A glycine, with no side chain to cover its stretch of helix, lay in the middle of the site on this hemerythrin-like domain-containing protein from Sandaracinus amylolyticus. Nonpolar side chains lay beside it, and charged ones farther out. The starting binder was a 66-residue minibinder with two helices joined by a loop. All structures and outcomes described here are predictions, with no binding measurements behind them.

Target sequence: MRRSDQFRRQHQELQELAVEIGTHLRVEVLEQDASVCRRLVARFAGKLRVHAAMENDALYPELLRHDDPQVRQLAERLVRELGPVYEGFDAYEARWSSAHAISIEPRAFVVSTLETFEMLRRRMATENKQLYPVVDALVR

Starting binder: MEEKKIERLEERIEYMKAIIIFMARMFKDADDNPKTEQNFKKAVNAQRKAYARLARALRRAKRRAR

Computed backbone of the complex, before any changes:
């Protein structure tokens, strides 16, 4: 229906998985066994990377060369802002790369997860509110 | 001994609060999906109940420490 529908569904899948990760952020459980939580983070990371690749391949190139300078300026800003978001998530995943790494610093993992995923939540909201309506308006 | 128990309960409560806020924000941003909405509400409600139990345990521990 809308060109952005697939991207919005991907956000919903990421958001659902983020809530599921939230249900596993109990320090005493992570100390004993963080393997379920680590697998959920890995699954989130995989879905996020596919989502990002699709936006970079399918949406941003068209917007960056669009005739309307307001569309180009929006795309340029949103692409510029993506770098820190993905760099932050990559650092997060590298720090928490195994169940063992989580289990020896579970408090730091909880704080890091809440901060990183709040950053991702805000980015997805920006895309839903600013990017995708522009994308949908371009279709004829 | 009792001071350590109070400190651990306070820590658990602060983490539970932060986690509830995170899940609620993520749920608020999600588009309507009846299955997703039901699952989010169940998870948030279970965490709120656990938070209430911990808050009660903390009040009891503080009374015993007096």
């Amino acid at each position: 229906m809308r060109r952005s529908d697939q991207f919005r569904r991907q956000h919903q899948e990421l958001q659902e998985l983020a809530v599921e990760i939230g249900t596993h952020l109990r320090v005493e459980v992570l100390e004993q066994d963080a393997s379920v939580c680590r697998r959920l983070v890995a699954r989130f990371a995989g879905k996020l990377r596919v989502h990002a690749a699709m936006e970079n391949d399918a949406l941003y190139p068209e917007l960056l060369r669009h005739d309307d300078p307001q569309v180009r300026q929006l795309a340029e800003r949103l692409v510029r802002e993506l770098g820190p978001v993905y760099e932050g998530f990559d650092a997060y995943e590298a720090r928490w790369s195994s169940a063992h790494a989580i289990s020896i610093e579970p408090r730091a993992f909880v704080v890091s997860t809440l901060e990183t995923f709040e950053m991702l939540r805000r980015r997805m909201a920006t895309e839903n509110k600013q990017l995708y309506p522009v994308v949908d308006a371009l279709v004829r | 001994m009792e001071e350590k128990k109070i400190e651990r309960l306070e820590e658990r409560i602060e983490y539970m609060k932060a986690i509830i806020i995170f899940m609620a924000r993520m749920f608020k941003d999600a588009d309507d999906n009846p299955k997703t909405e039901q699952n989010f509400k169940k998870a948030v409600n279970a965490q709120r109940k656990a938070y209430a139990r911990l808050a009660r345990a903390l009040r009891r521990a503080k009374r015993r420490a007096r």

Each mutant was made from the template, meaning the best design up to that point, and compared with it. Mutations always refer to the binder.

The first mutant combined Y15->E and M23->F, both in helix 1. Y15 had rested against target V27, R107 and V110, and M23 against target V19 and G22. It ranked far worse. E15 formed a salt bridge with target R107 but left the two valines, while F23 kept the methionine's partners and added target T23. Binder I19 and M26 also lost some packing. Giving up nonpolar contact for a charge may have been costly, or the rigid ring may have fitted poorly over the glycine.

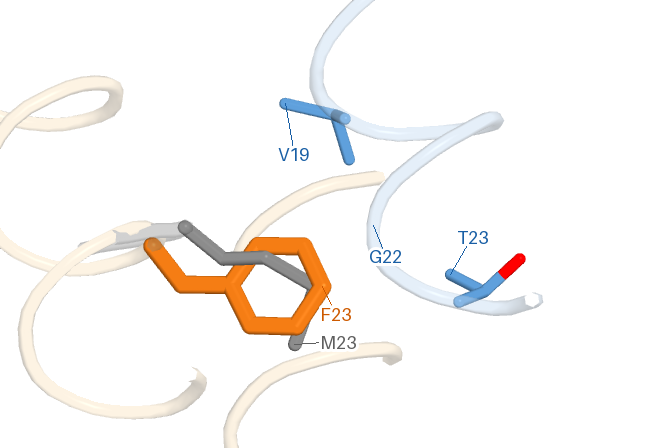
M23->F beside target V19, G22 and T23, with the old side chain gray, the new one orange and target residues blue. Dashes in these pictures mark polar contacts in a single prediction; the discussion ignores those that don't recur across predictions.

D31->F in the loop came with A43->G in helix 2. D31 had lain against target Q12, and A43 had only grazed target T23. This mutant was expected to be a much weaker binder. It could not be placed reliably on the target, so its contacts offered no explanation. Aspartate often shapes a turn and glycine tends to loosen a helix, so either mutation could have disturbed the binder's fold.

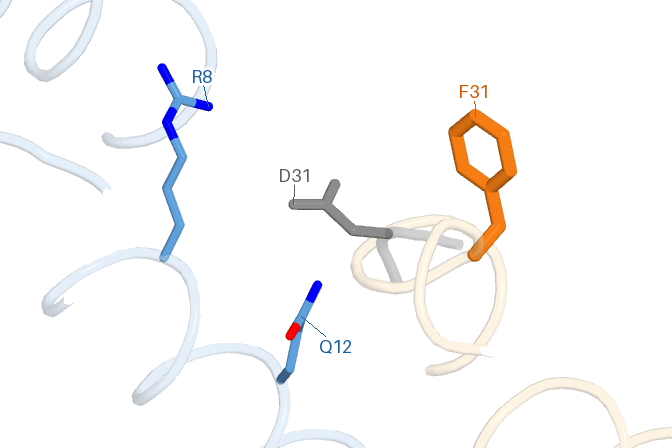
D31->F near target R8 and Q12, with the mutant laid onto the earlier pose.

Next came R25->L and F40->Y. Binder R25 had formed a salt bridge with target E118 while lying against the like-charged target R121. F40, in helix 2, had covered target Q15, E16 and V19. The ranking fell steeply. L25 on the binder still met target R121 but could not pair with E118, and Y40 had no lasting contact with the target. The added hydroxyl may have been hard to accommodate there, though the lost salt bridge could also have contributed.

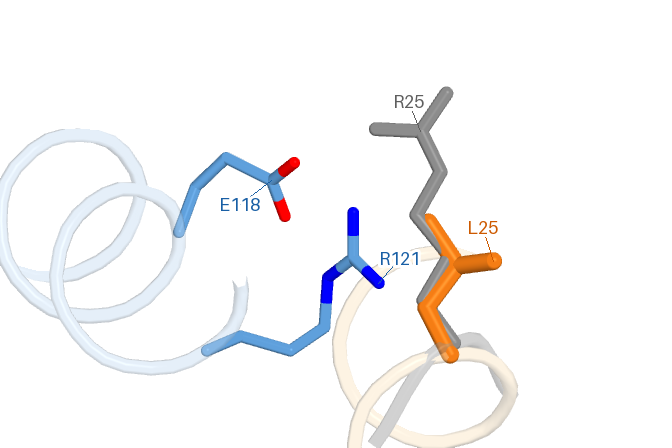
R25->L next to target E118 and R121.

Y15->L and I19->T changed neighboring turns of helix 1, where the tyrosine had touched target V27, R107 and V110 and the isoleucine target G22 and L25. The mutant ranked better and became the template. L15 kept target R107 and V110, and T19 kept both of the isoleucine's partners. Binder M16 now reached target R26 and binder M26 reached target M124, although binder R53 came near the like charge of R26. Smaller side chains may have let the helix settle more snugly. Since leucine also gave up target V27, that contact appeared dispensable.

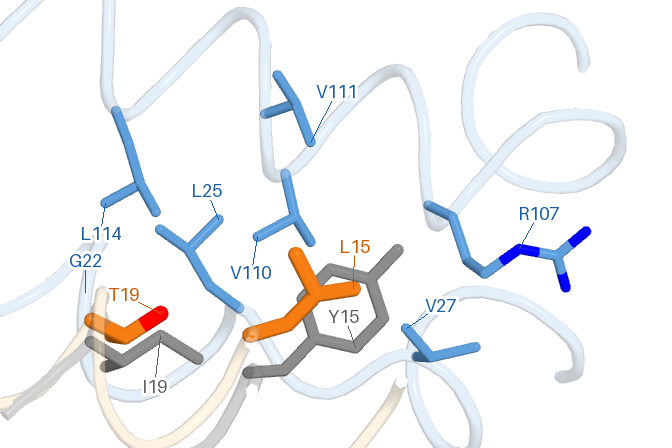
Y15->L and I19->T among target G22, L25, V27, R107, V110 and L114.

A18->R was paired with F22->M. Binder A18 had just brushed target L114, and F22 had sat against target A18, L114 and F117. The ranking hardly moved, so neither was kept. R18 leaned on target L114, and M22 held L114 and F117 but not the target's A18. Binder M26 gained target F117 while losing V19 and M124, and binder F40 lost target Q15. Gains and losses seemed to balance, and an aromatic ring was apparently not required at position 22.

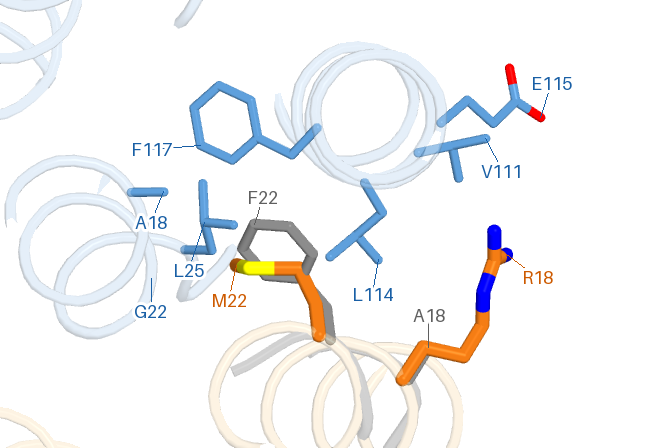
F22->M and A18->R with target A18, L114, E115 and F117 among the surrounding residues.

R12->L and R25->N replaced the arginines that had paired with target E28 and E118, respectively. Predicted binding was about the same, and the template stayed. L12 found target V27, and N25 remained against target R121. Both salt bridges were gone, which suggested that they contributed little, as is common for ion pairs exposed to water, or that the new packing compensated. It also cast some suspicion on Y40 in the earlier R25->L mutant.

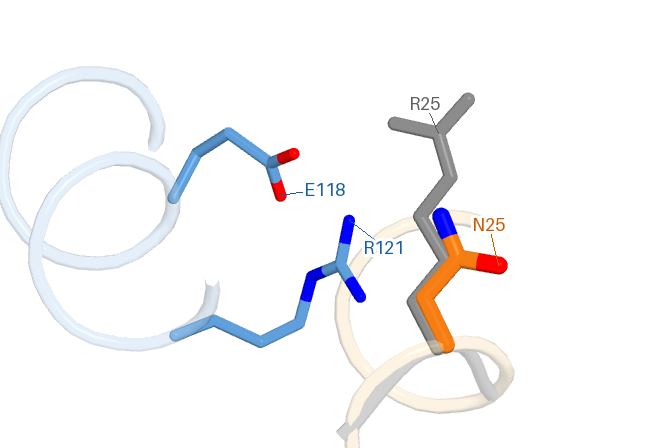
R25->N beside target E118 and R121.

The following mutant carried D32->S and F40->M. D32, in the loop, had made no consistent target contact, whereas F40 had lain across target Q15, E16 and V19. It was expected to be a stronger binder, and both mutations were carried forward. M40 covered the same residues, and S32 lightly touched target Q12. New hydrogen bonds joined binder D31 to target Q12, through backbone, and binder Q47 to target R26, while one from binder T36 to target E16 disappeared. A flexible methionine and one less negative charge near E16 could each have improved the fit.

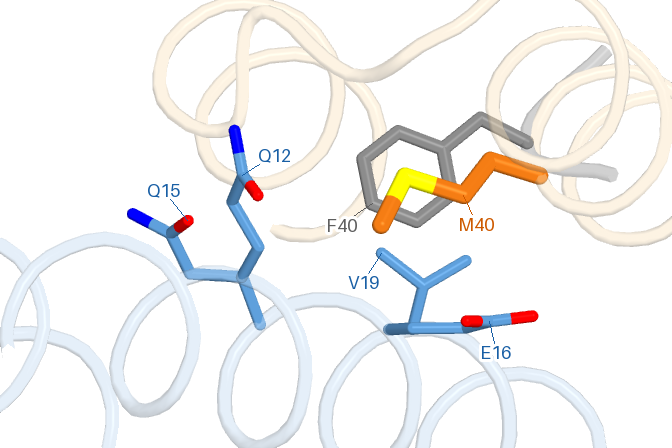
F40->M against target Q12, Q15, E16 and V19.

L15->M and M26->E followed. L15 had touched target R107 and V110, and M26 had spread across target Q15, A18, V19, R121 and M124. This pair ranked far worse, and no dependable pose emerged. The likelier cause was the glutamate, since burying a carboxylate in a largely nonpolar patch is costly even with an arginine nearby. The mutation at position 15 was not tested alone, however.

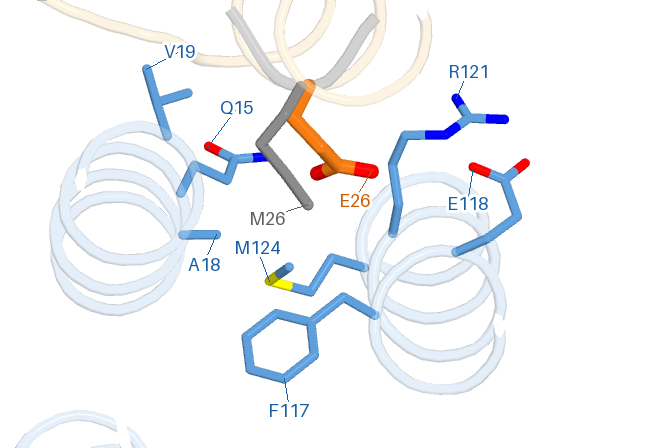
M26->E among target Q15, A18, V19, F117, R121 and M124, with the mutant laid onto the earlier pose.

R25->E and S32->E added two acids. R25 had bridged to target E118 and lain along R121, and S32 had skimmed target Q12. The prediction was for a weaker binder. E25 touched target R121 without forming a salt bridge, and E32 still only skimmed Q12. Binder N39 gained a hydrogen bond to target E16, but binder Q47 lost its packing on target T23. Since neutral asparagine had been tolerated at 25, repulsion from target E118, or from E16 near the loop, was a plausible cause.

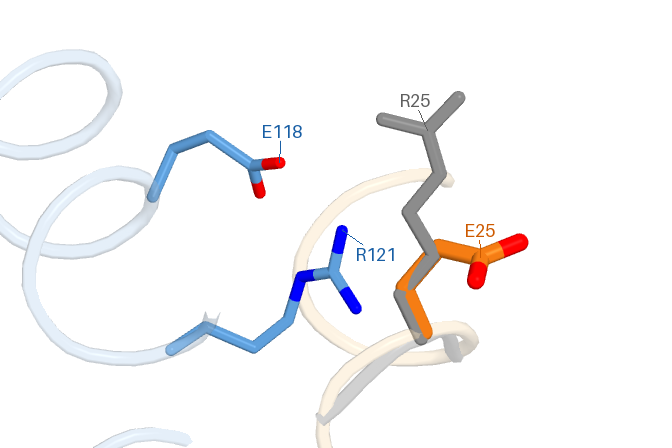
R25->E facing target E118 and R121.

F22->M returned, this time with A43->Q. F22 had contacted target A18, L114 and F117, while A43 had scarcely reached target V19 and T23. The mutant ranked better and took over as template. Q43 lay properly against both V19 and T23, and M22 again held target L114 and F117. Binder M26 traded target V19 for F117, binder M40 lost target Q15, and binder S32 gained a hydrogen bond to target E16. Glutamine probably filled space that alanine had left empty, though the earlier, neutral result with F22->M had a different partner and template and could not settle the credit.

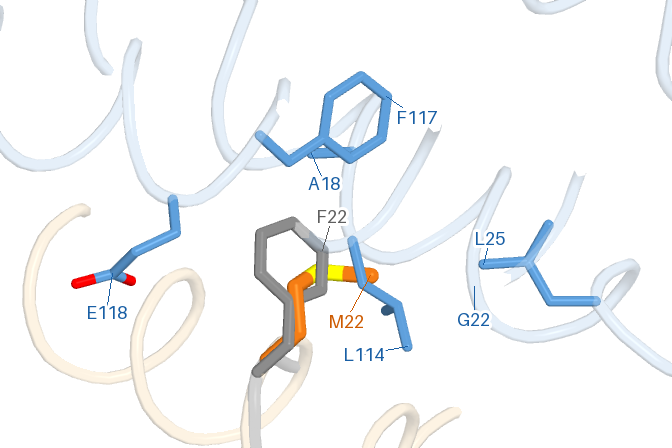
F22->M with target A18, G22, L25, L114, F117 and E118.

A24->E was tried with M26->F. A24 had no regular partner on the target, and M26 now lay against target Q15, A18, F117, R121 and M124. The mutant ranked level with the template and was set aside. E24 stayed clear of the target, and F26 kept the methionine's contacts except M124. The patch seemed able to accept another large nonpolar side chain.

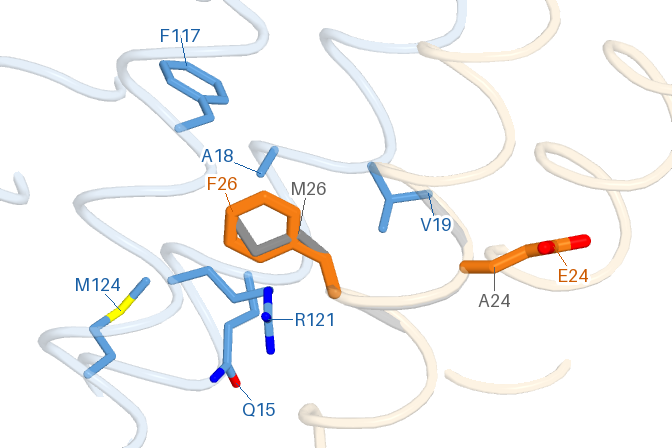
M26->F and A24->E, shown with target Q15, A18, V19, F117, R121 and M124.

T19->F and M23->I altered the residues over target G22. T19 had also touched target L25, and M23 target V19 and T23. A much weaker binder was predicted. The pose shifted, with F19 spanning target V19, G22, T23 and L114 and I23 keeping only V19. Binder L15 lost target R107, M26 lost target F117, and R12 left target E28 for the vicinity of R26. New hydrogen bonds to target Q12 and E16 did not make up for it. The ring probably wedged the helices apart, and branched isoleucine may have lacked methionine's reach.

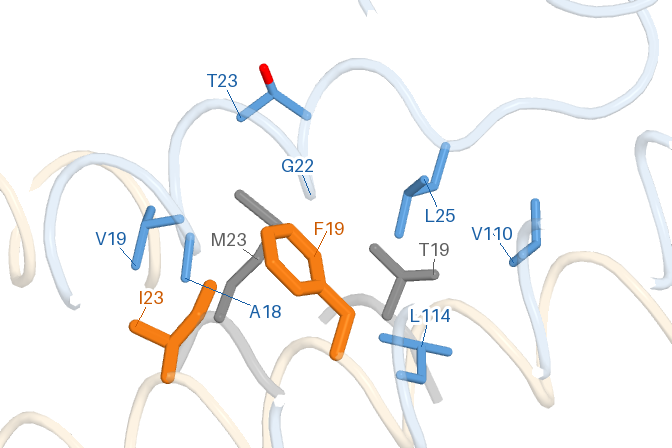
T19->F and M23->I around target V19, G22, T23, L25 and L114.

In the mutant with A18->E and S32->A, the old alanine had been at the edge of target L114 and the serine had hydrogen-bonded to target E16. It ranked much worse. The binder adopted a different pose, with E18 against target R39 and salt-bridged to target R43, and A32 without a stable contact. An acid near target E118, or the loss of the serine's bond, may have disfavored the original pose. The new salt bridge was no sign of a better interface.

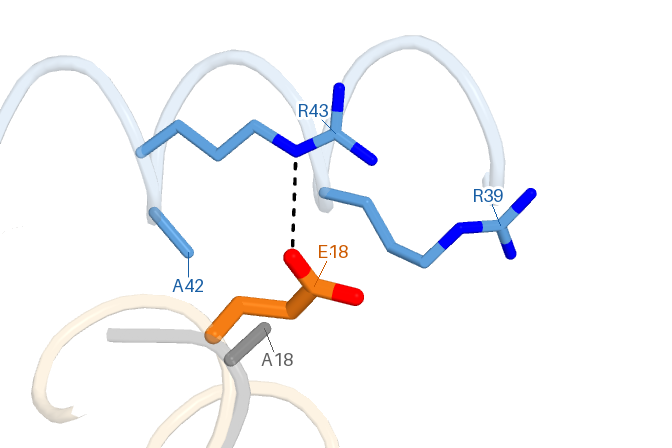
A18->E near target R39, A42 and R43, with the old binder laid onto the new pose.

R12->L was then combined with A18->G. R12 had paired with target E28, and binder A18 had made glancing contact with target L114. Expected binding was essentially unchanged, and the template was retained. L12 again settled on target V27, and G18 was as marginal as the alanine. Both positions appeared peripheral.

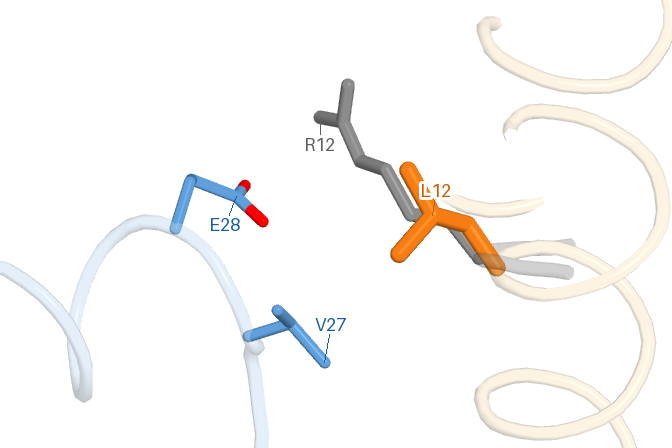
R12->L beside target V27 and E28.

M26->F reappeared alongside D29->E. M26 had covered target Q15, A18, F117, R121 and M124, and D29 had formed a salt bridge with that same arginine. The two designs ranked about equally, so the template stood. F26 once more lost only target M124, and E29 preserved the salt bridge. Each mutation conserved the chemistry of its position, which probably explained the tie.

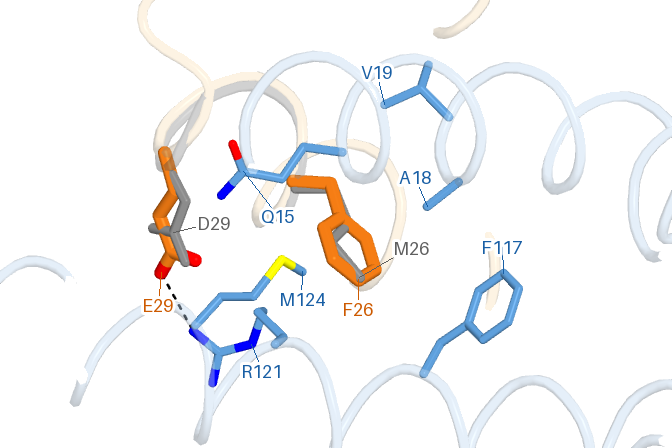
M26->F and D29->E by target Q15, A18, F117, R121 and M124.

R12->E reversed the charge that had paired with target E28, and A50->I enlarged a helix 2 residue that had only brushed target R26. The ranking showed no real change, and neither was adopted. E12 sat near the like charge of target E28, I50 leaned on target R26, and binder M23 and Q47 lost contacts with target T23 and G22, respectively. The isoleucine may have offset a penalty, but together with the leucine mutants this suggested that the charge at 12 mattered little.

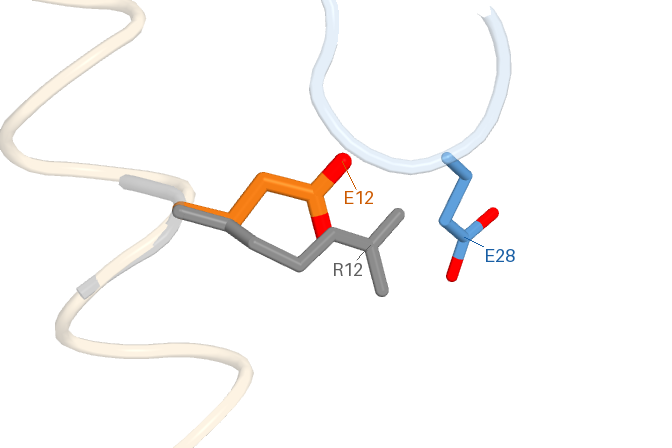
R12->E next to target E28.

The best design carried Y15->L, I19->T, F22->M, D32->S, F40->M and A43->Q. It ranked far better than the start, and its interface was predicted with confidence.

Final binder: MEEKKIERLEERIELMKATIIMMARMFKDADSNPKTEQNMKKQVNAQRKAYARLARALRRAKRRAR

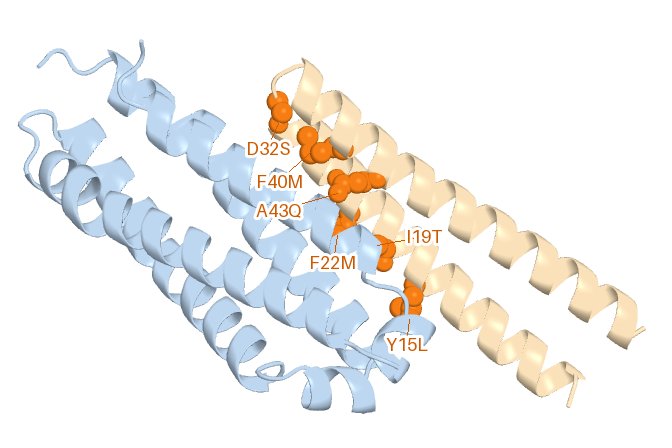
The whole final complex, with the target pale blue, the binder pale orange and side chains that differ from the start as orange spheres.

Overall, the predictions favored medium-sized, mostly nonpolar side chains along helix 1. These were leucine at 15 against target R107 and V110, compact threonine at 19 and flexible methionine at 23 over target G22, and methionine at 22 against target L114 and F117. Position 26 took methionine or phenylalanine beside target F117 and R121, and either acid at 29 paired with that arginine. In the loop and helix 2, the favored set was aspartate at 31 by target Q12, serine at 32 by target E16, methionine at 40 on target V19, and glutamine at 43 and 47 along target T23. Position 12 was permissive, and 25 accepted arginine or asparagine.

The mutations to avoid, each seen only as half of a poorly ranked pair, were acids at 15, 18, 25 and 26, phenylalanine over the target's glycine or at 31, tyrosine at 40 and glycine at 43. In these models, a close fit around target V19, G22 and the adjoining nonpolar patch appeared to matter more than salt bridges at the rim.